User: Which surface of acetolactate synthase does this antibody Fv cover?

Target: MIALTVRIDTLDALNVRLALHRALGDRIGVYLLSVDHAHAQSTLELQCERGELDAMMAAIMRGLPCAEFGPARPAAAITER

Starting Fv: VH: QVQLQESGPGLVKPSETLSLTCTVSGFSDSFGQSHWVRQAPGKGLEWLGVINNYGIAQYNTPFTSRLTISVDTSKNQFSLKLSSVTAADTAVYYCARRRSGALNHWGQGTLVTVSS VL: EIVLTQSPDFQSVTPKEKVTITCRASQSVGIYLHWYQQKPDQSPKLLIKHASILQSGIPSRFSGSGSGTDFTLTINSLEAEDAATYYCQQSASYQDTFGQGTKLEIK

The two are predicted to dock like this:
């Protein structure tokens, strides 16, 4: 599993889940980390399988062109339900 | 402050590959996307493409077959290669960085002339 | 592709006059419309982002307005140093586009 940090305009926070769902289905974890009120931006952590990372980033760039990519790191696997 | 500087040959022969590098210096957070924009003499600005720090690129549709953008994070550089150039590719080439959708930092631009 | 059409293409203006430049998008860009100033032999400079947010270091005589498809850049009381070409740019699509530009000259 990979955890990717993404910074987006806060107005787009709702749309990020829609863009990812269309591209990659329900295999993506989306977590709000912080809100920067001074710049009206939100920082999210996105979790996906290592092999899906490039496809996820490409989908974000197409669907959320103002998105900014931060660090990626190994993460614990999402517990299945 | 973030500073950008384009470098590369100013003269390229038709049918060859135009190759430029943008060096990024100064303070920058780890977030951002790097862009290439060009401007033909007497013409407006034309967006070419974008690359993130992980090497994922998106290109303006007319250029998808000829344009490659790459990044070397160890050197704080990103690069442009445009193959099979013609006189129509003569332009000033800018690199730029984006914050919140706007291109807030630009290089000085470098003129590339395509001529025999 | 989102086409941005600026008006006018060219304007010769007297100092201290109010100048209005428009940008019309072929489809809605929300607030993701930005304005740049470019002087001869210089790189573009960001003036306004998100339609109306004036950038640090830009004189207060510059302002922007609009949303959706219709946007306006206003220069209140034009100064001689404002002679330049002005561009709008949208970032609502991953394929950024620029308007064709508006050249301002001083009479």
């Amino acid at each position: 599993m990979i955890a990717l940090t993404v910074r987006i305009d806060t107005l787009d926070a709702l749309n990020v889940r829609l863009a990812l769902h269309r591209a990659l289905g329900d295999r993506i974890g989306v977590y709000l980390l912080s809100v920067d009120h001074a710049h009206a931006q939100s920082t999210l952590e996105l979790q996906c399988e290592r092999g899906e990372l490039d496809a996820m980033m490409a989908a974000i760039m197409r669907g959320l062109p103002c998105a900014e990519f931060g660090p990626a790191r190994p993460a614990a696997a999402i517990t299945e339900r | 402050q973030v500073q950008l500087q384009e470098s590369g040959p100013g003269l390229v022969k038709p049918s060859e590959t135009l190759s430029l590098t943008c060096t990024v210096s100064g303070f920058s957070d780890s977030f951002g996307q790097s862009h290439w924009v060009r401007q033909a003499p007497g013409k407006g600005l034309e967006w070419l493409g974008v690359i993130n720090n992980y090497g994922i690129a998106q290109y303006n549709t007319p250029f998808t077959s000829r344009l490659t953008i790459s990044v070397d994070t160890s050197k704080n550089q990103f690069s442009l290669k445009l193959s099979s150039v013609t006189a129509a590719d003569t332009a000033v080439y800018y690199c730029a960085r984006r914050r919140s959708g706007a291109l807030n930092h630009w290089g000085q631009g470098t003129l590339v002339t395509v001529s025999s | 592709e989102i086409v941005l059409t600026q008006s006018p293409d060219f304007q010769s203006v007297t100092p201290k006059e109010k100048v209005t430049i428009t940008c019309r998008a072929s489809q809605s860009v929300g607030i993701y419309l930005h304005w740049y100033q470019q002087k001869p032999d210089q790189s573009p400079k960001l003036l306004i982002k998100h339609a109306s947010i004036l950038q640090s270091g830009i004189p207060s005589r510059f302002s922007g307005s609009g949303s959706g498809t219709d946007f306006t850049l206003t220069i209140n009381s034009l100064e001689a140093e404002d002679a330049a070409t002005y561009y709008c740019q949208q970032s609502a699509s991953y394929q950024d586009t620029f308007g064709q530009g508006t050249k301002l000259e001083i009479k």

Advisor: It covers the target strand around Glu68 and Phe69, the preceding loop, nearby strands and the helix bearing Met61. All structures and outcomes here are computed predictions about the interface, not measurements. Numbering is sequential along each chain, and antibody residues are marked heavy or light.

User: What do heavy Q58V and light H50F do?

Advisor: Heavy Gln58 rests on target Met61, while light His50 grazes target Asp9. Predicted binding is about the same, so the starting design remains the baseline. Valine keeps the methionine contact and the new ring lies against the aspartate, apparently without net benefit.

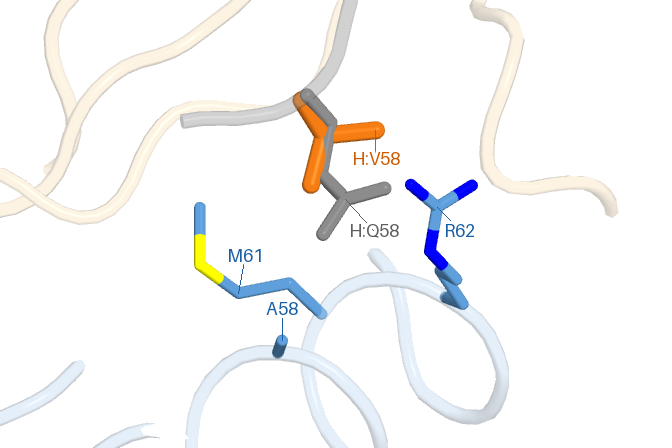
Heavy Q58V beside target Met61, with the old side chain gray, the new one orange and target residues blue. These views use one predicted model apiece and draw its polar contacts as dashes; a bond that most other predictions lack is treated as absent in the text.

User: And heavy S30Y with light A92N and S93F?

Advisor: Heavy Ser30 skims target Phe69 to Pro71, and both light residues brush target Pro65. The variant is predicted to bind much like the baseline and is dropped. Tyrosine reaches target Thr5, Arg7 and Gly70, but heavy Asp29 loses its salt bridge to target Arg7 and heavy Phe31 loses some packing, perhaps cancelling the gain.

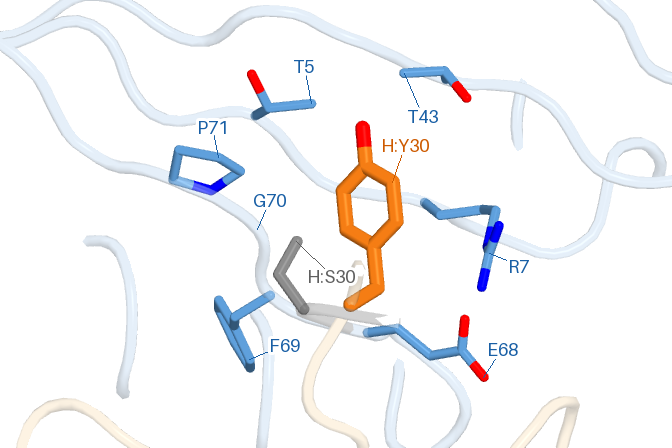
Heavy S30Y near target Thr5, Arg7 and Gly70.

User: What about heavy Q58F?

Advisor: The glutamine, in CDR-H2, contacts only target Met61. This variant is predicted to bind better and becomes the baseline. Phenylalanine spans target Ala58, Met61 and Arg62, probably burying more of the helix's nonpolar surface.

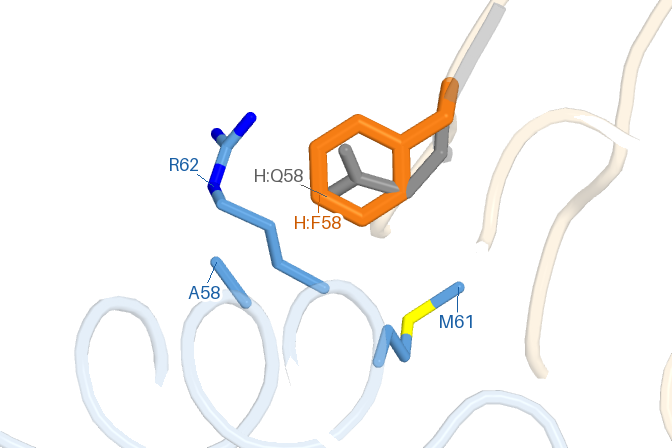
Heavy Q58F against target Ala58, Met61 and Arg62.

User: Does heavy S30D matter?

Advisor: The serine only skims target Phe69 to Pro71. Predicted binding holds level, and serine stays. Aspartate finds no lasting partner, which may explain the indifference.

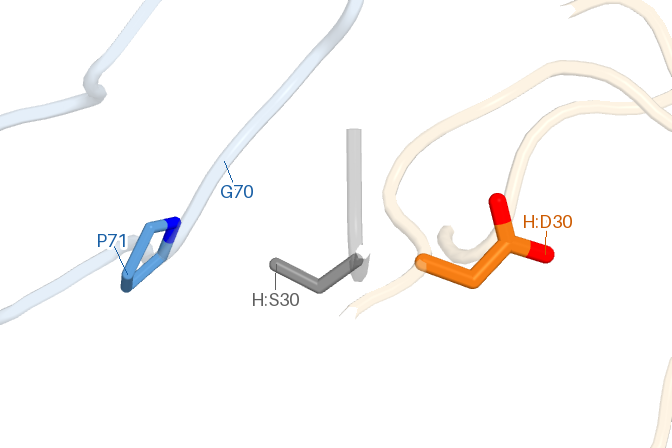
Heavy S30D near target Gly70 and Pro71.

User: And heavy G32Y?

Advisor: This CDR-H1 glycine has no stable target contact. The variant is predicted to bind about equally and is set aside. Despite its size, tyrosine only grazes target Glu68 and Phe69, probably burying little.

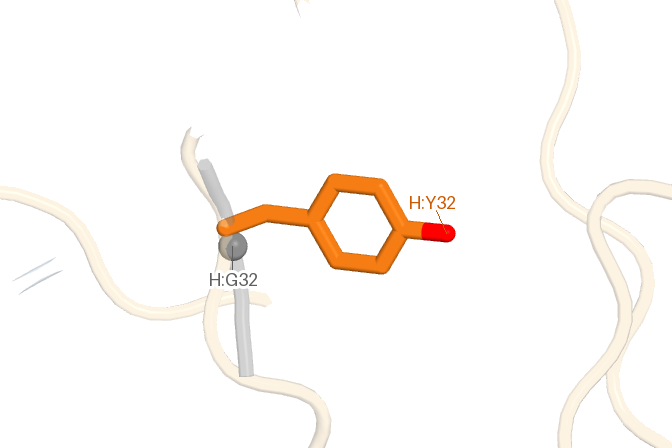
Heavy G32Y, with no target residue close enough to draw.

User: What happens with heavy Q33N?

Advisor: The glutamine hydrogen-bonds to the backbone of target Ala67. Predicted binding is essentially unchanged, so glutamine remains. Asparagine makes the same bond, suggesting either amide can reach.

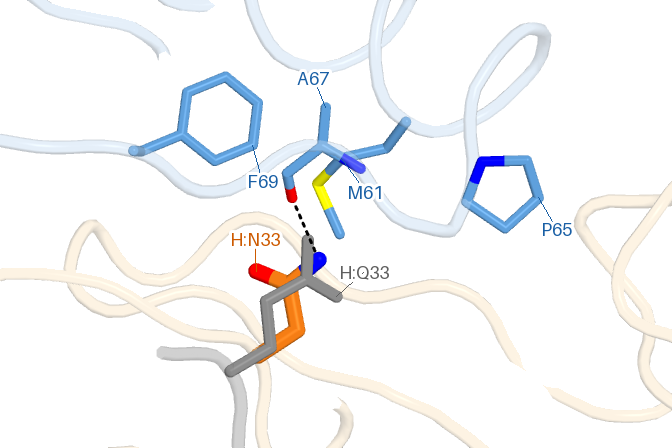
Heavy Q33N beside target Ala67 and Phe69.

User: How about heavy V50L with light S91I?

Advisor: Heavy Val50 sits against target Met61, and light Ser91 brushes target Pro65 and Cys66. The pair is predicted to bind worse and is dropped. Isoleucine gains packing on the proline, but leucine largely loses the methionine, and heavy Asn52 and Phe58 lose contacts too. A disturbed CDR-H2 is plausible, though neither substitution is isolated.

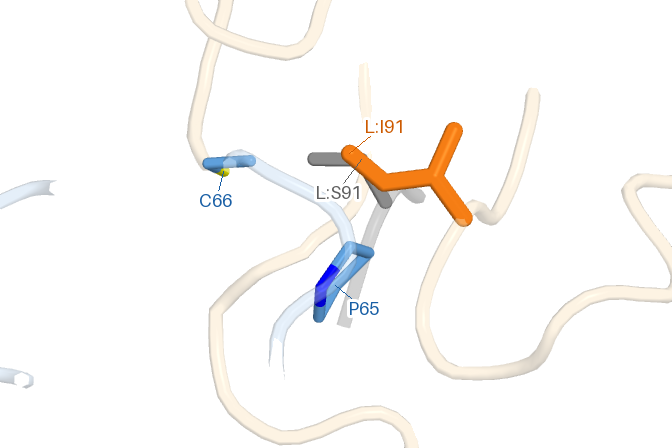
Light S91I beside target Pro65 and Cys66.

User: And heavy I56V with light I31N?

Advisor: Heavy Ile56 lies across target Asp54, Met57, Ala58 and Met61, while light Ile31 has no steady partner. Binding is predicted to be worse, so both isoleucines stay. Valine no longer reaches target Asp54 and asparagine engages nothing, so reduced helix coverage is the likelier cause.

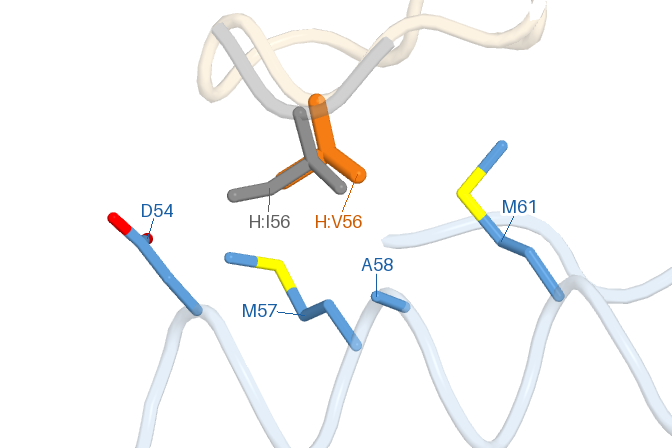
Heavy I56V by target Asp54, Met57, Ala58 and Met61.

User: What does heavy F58M do?

Advisor: The ring covers target Ala58, Met61 and Arg62. The variant is predicted to bind similarly, and phenylalanine is retained. Methionine covers the same residues, suggesting aromaticity is unnecessary.

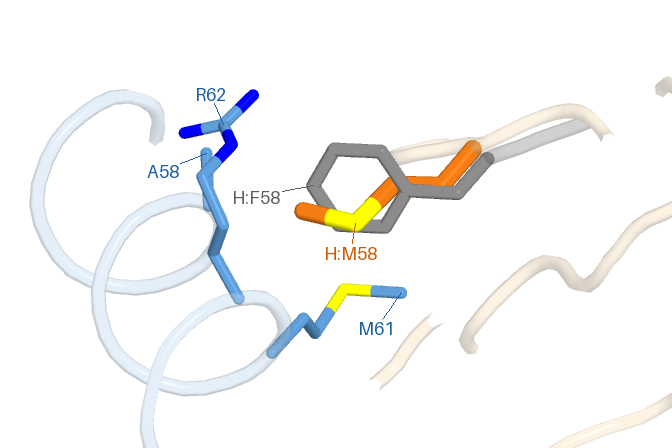
Heavy F58M against target Ala58, Met61 and Arg62.

User: What about heavy F58L and R98Q with light A92Y?

Advisor: Heavy Phe58 covers that helix patch, heavy Arg98 bonds to the backbone of target Pro65, and light Ala92 grazes that proline. This variant is predicted to bind better, and all three substitutions enter the baseline. Leucine contacts target Met61 and Arg62, glutamine keeps the backbone bond without a charge, and tyrosine remains peripheral. Heavy Gln33 also settles against target Phe69. The fit may be easier, but this comparison cannot apportion credit.

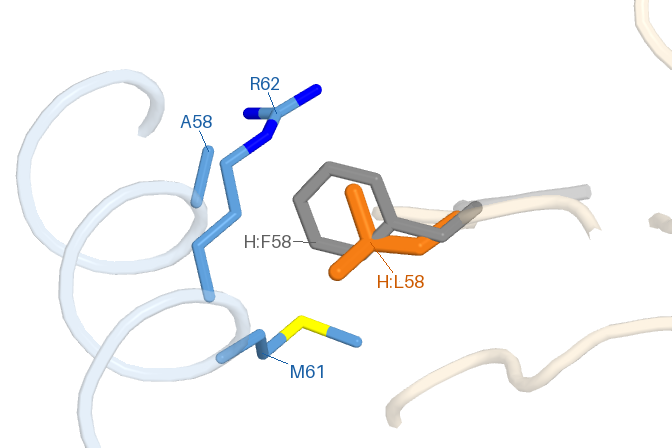
Heavy F58L beside target Ala58, Met61 and Arg62.

User: And heavy G101L with light Y94M?

Advisor: Heavy Gly101 just meets target Cys66, and light Tyr94 rests on target Arg62 and Pro65. Predicted binding is far worse, and the baseline stands. Leucine contacts target Pro65 and Cys66, methionine contacts target Met61 and Pro65, and light Tyr32 loses the cysteine. Crowding in CDR-H3 or the missing ring could be responsible.

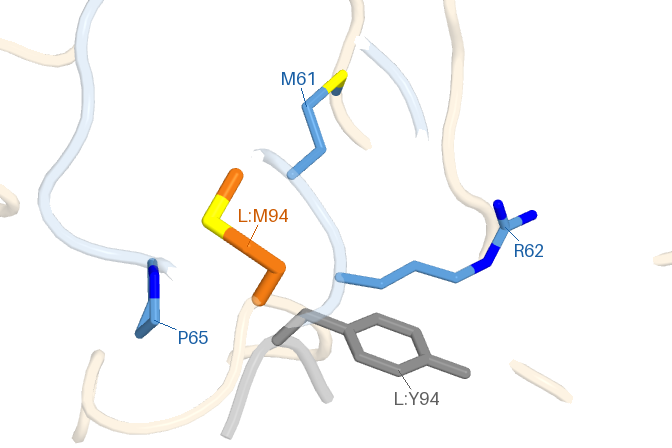
Light Y94M near target Met61, Arg62 and Pro65.

User: What of heavy Y54I and S100N with light H50N?

Advisor: Heavy Tyr54 nestles among target Leu4, Met57, Phe69 and Ala72, bonding to the backbone of target Gly70 and Ala72. Heavy Ser100 bonds to target Asp9, Gln41 and Glu68, and light His50 grazes that aspartate. The variant is predicted to bind far worse and is discarded. Isoleucine still packs but loses both bonds, heavy Asn100 keeps only its backbone bond to target Glu68, and light Asn50 has no stable contact. The lost hydrogen bonds probably matter, though their individual shares are unknown.

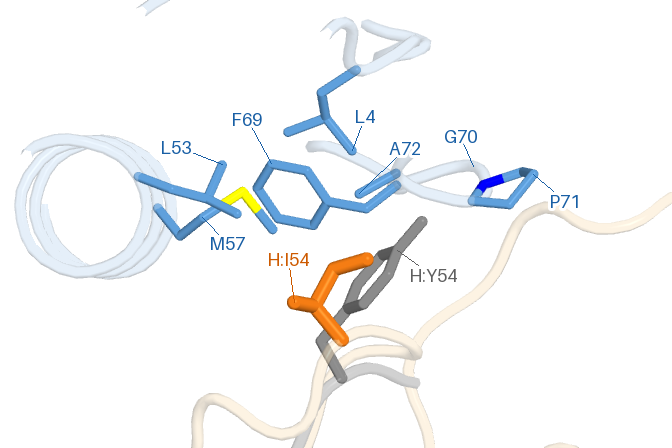
Heavy Y54I among target Leu4, Met57, Gly70 and Ala72.

User: What does heavy L58F do on this baseline?

Advisor: Leucine touches target Met61 and Arg62. With phenylalanine, the Fv is predicted to bind worse, so leucine stays. The ring regains target Ala58, but heavy Gln98 loses its bond to target Pro65. Leucine appears to cover the helix while better accommodating that bond.

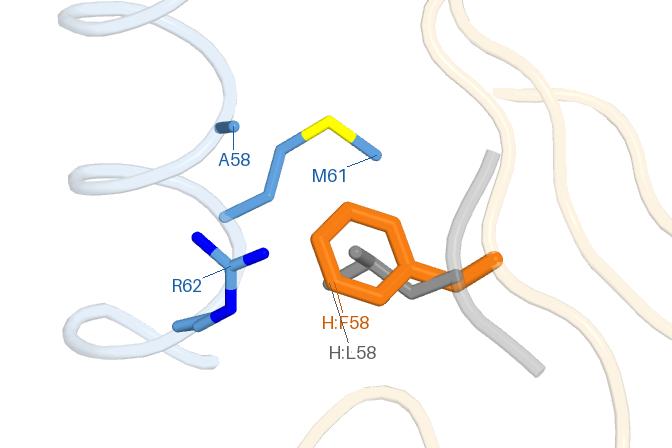
Heavy L58F against target Ala58, Met61 and Arg62.

User: And heavy S30D and G32Y together?

Advisor: The serine skims target Phe69 to Pro71, and the glycine now grazes target Phe69. The pair is predicted to bind better and becomes the baseline. Aspartate rests on target Pro71, tyrosine forms a backbone-to-backbone hydrogen bond with target Phe69, and heavy Gln98 gains bonds to target Ala67 and Glu68, although heavy Gln33 loses its own. CDR-H1 may be reseating along the strand. Each substitution alone is neutral on an earlier baseline, so either they cooperate or the intervening changes matter.

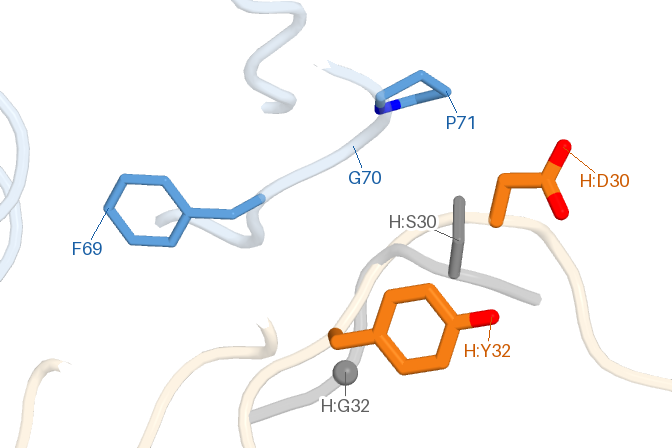
Heavy S30D and G32Y along target Phe69, Gly70 and Pro71.

User: How about heavy F31D, R99H and G101V?

Advisor: Heavy Phe31 lies across the target's strands, including Val6 and Phe69. Heavy Arg99 forms a salt bridge with target Asp36 and bonds to target His39 and Gln41, while heavy Gly101 brushes target Cys66 and Glu68. Binding is predicted to be far worse, and the variant is dropped. Its placement is too uncertain to assign contacts. Putting a charge in the ring's place, losing the salt bridge or crowding the loop could each contribute.

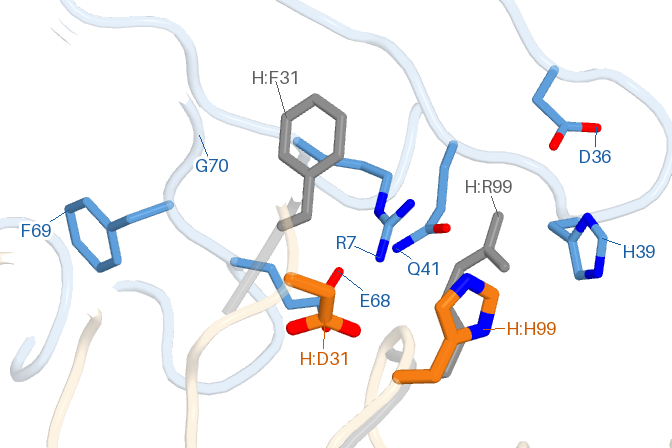
Heavy F31D and R99H laid onto the baseline's pose near target Arg7, Asp36 and Phe69.

User: And heavy L58F with the altered CDR-H1?

Advisor: Leucine still contacts target Met61 and Arg62. The variant is again predicted to bind worse, leaving leucine in place. Phenylalanine reaches nothing new, heavy Gln98 loses its bonds to the target backbone, and light Tyr94 loses one to target Arg62. The ring's bulk may shift its neighbors.

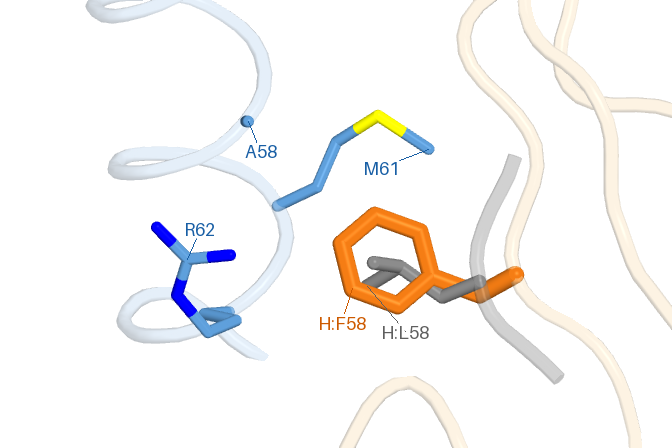
Heavy L58F near target Ala58, Met61 and Arg62.

User: What does light I31S do?

Advisor: The isoleucine makes no sustained target contact. Predicted binding is about the same, and the baseline is kept. Serine finds no partner either, so this position probably lies outside the interface.

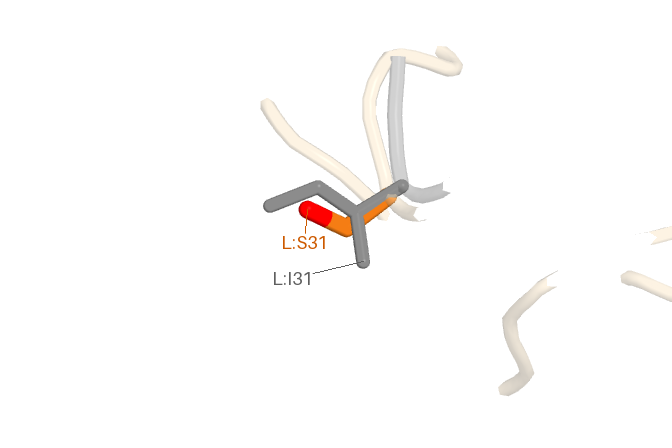
Light I31S, with no target residue near enough to show.

User: Which design comes out best, and what does this target want?

Advisor: The best carries heavy S30D, G32Y, Q58L and R98Q with light A92Y. It is predicted to bind far better than the start, with a confidently modelled interface.

Final Fv: VH: QVQLQESGPGLVKPSETLSLTCTVSGFSDDFYQSHWVRQAPGKGLEWLGVINNYGIALYNTPFTSRLTISVDTSKNQFSLKLSSVTAADTAVYYCARQRSGALNHWGQGTLVTVSS VL: EIVLTQSPDFQSVTPKEKVTITCRASQSVGIYLHWYQQKPDQSPKLLIKHASILQSGIPSRFSGSGSGTDFTLTINSLEAEDAATYYCQQSYSYQDTFGQGTKLEIK

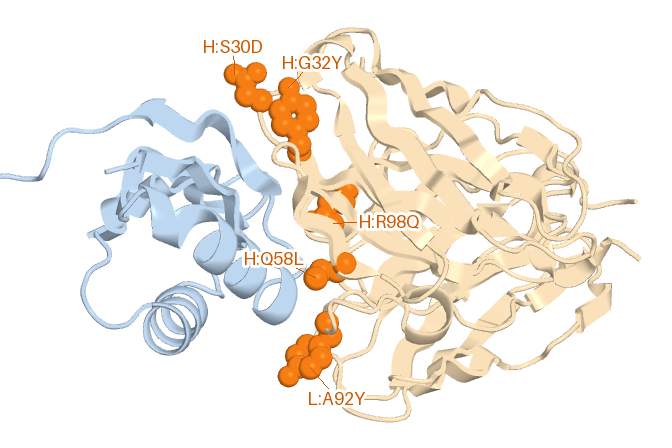
The final complex, with the target pale blue, the binder pale orange and side chains changed from the start as orange spheres.

The predictions favor nonpolar cover on the target's helix and hydrogen bonds along its strand. On the helix, that means isoleucine at heavy 56 and, in the final setting, leucine rather than phenylalanine at heavy 58. On the strands, they favor the broad ring of heavy Phe31, a ring that can also hydrogen-bond at heavy 54, and heavy Asp30 together with Tyr32. Heavy Asp29 pairs with target Arg7, heavy Gln98, Arg99 and Ser100 supply a polar network, and light Tyr32 and Tyr94 cover the loop at target Pro65 and Cys66.

They disfavor variants that strip those rings or polar bonds, shorten heavy Ile56, or add bulk at heavy 50, heavy 101 or light 91, although these warnings all come from combined substitutions. Extra contact at one position tends to bring no predicted gain when it costs the neighbors several of theirs.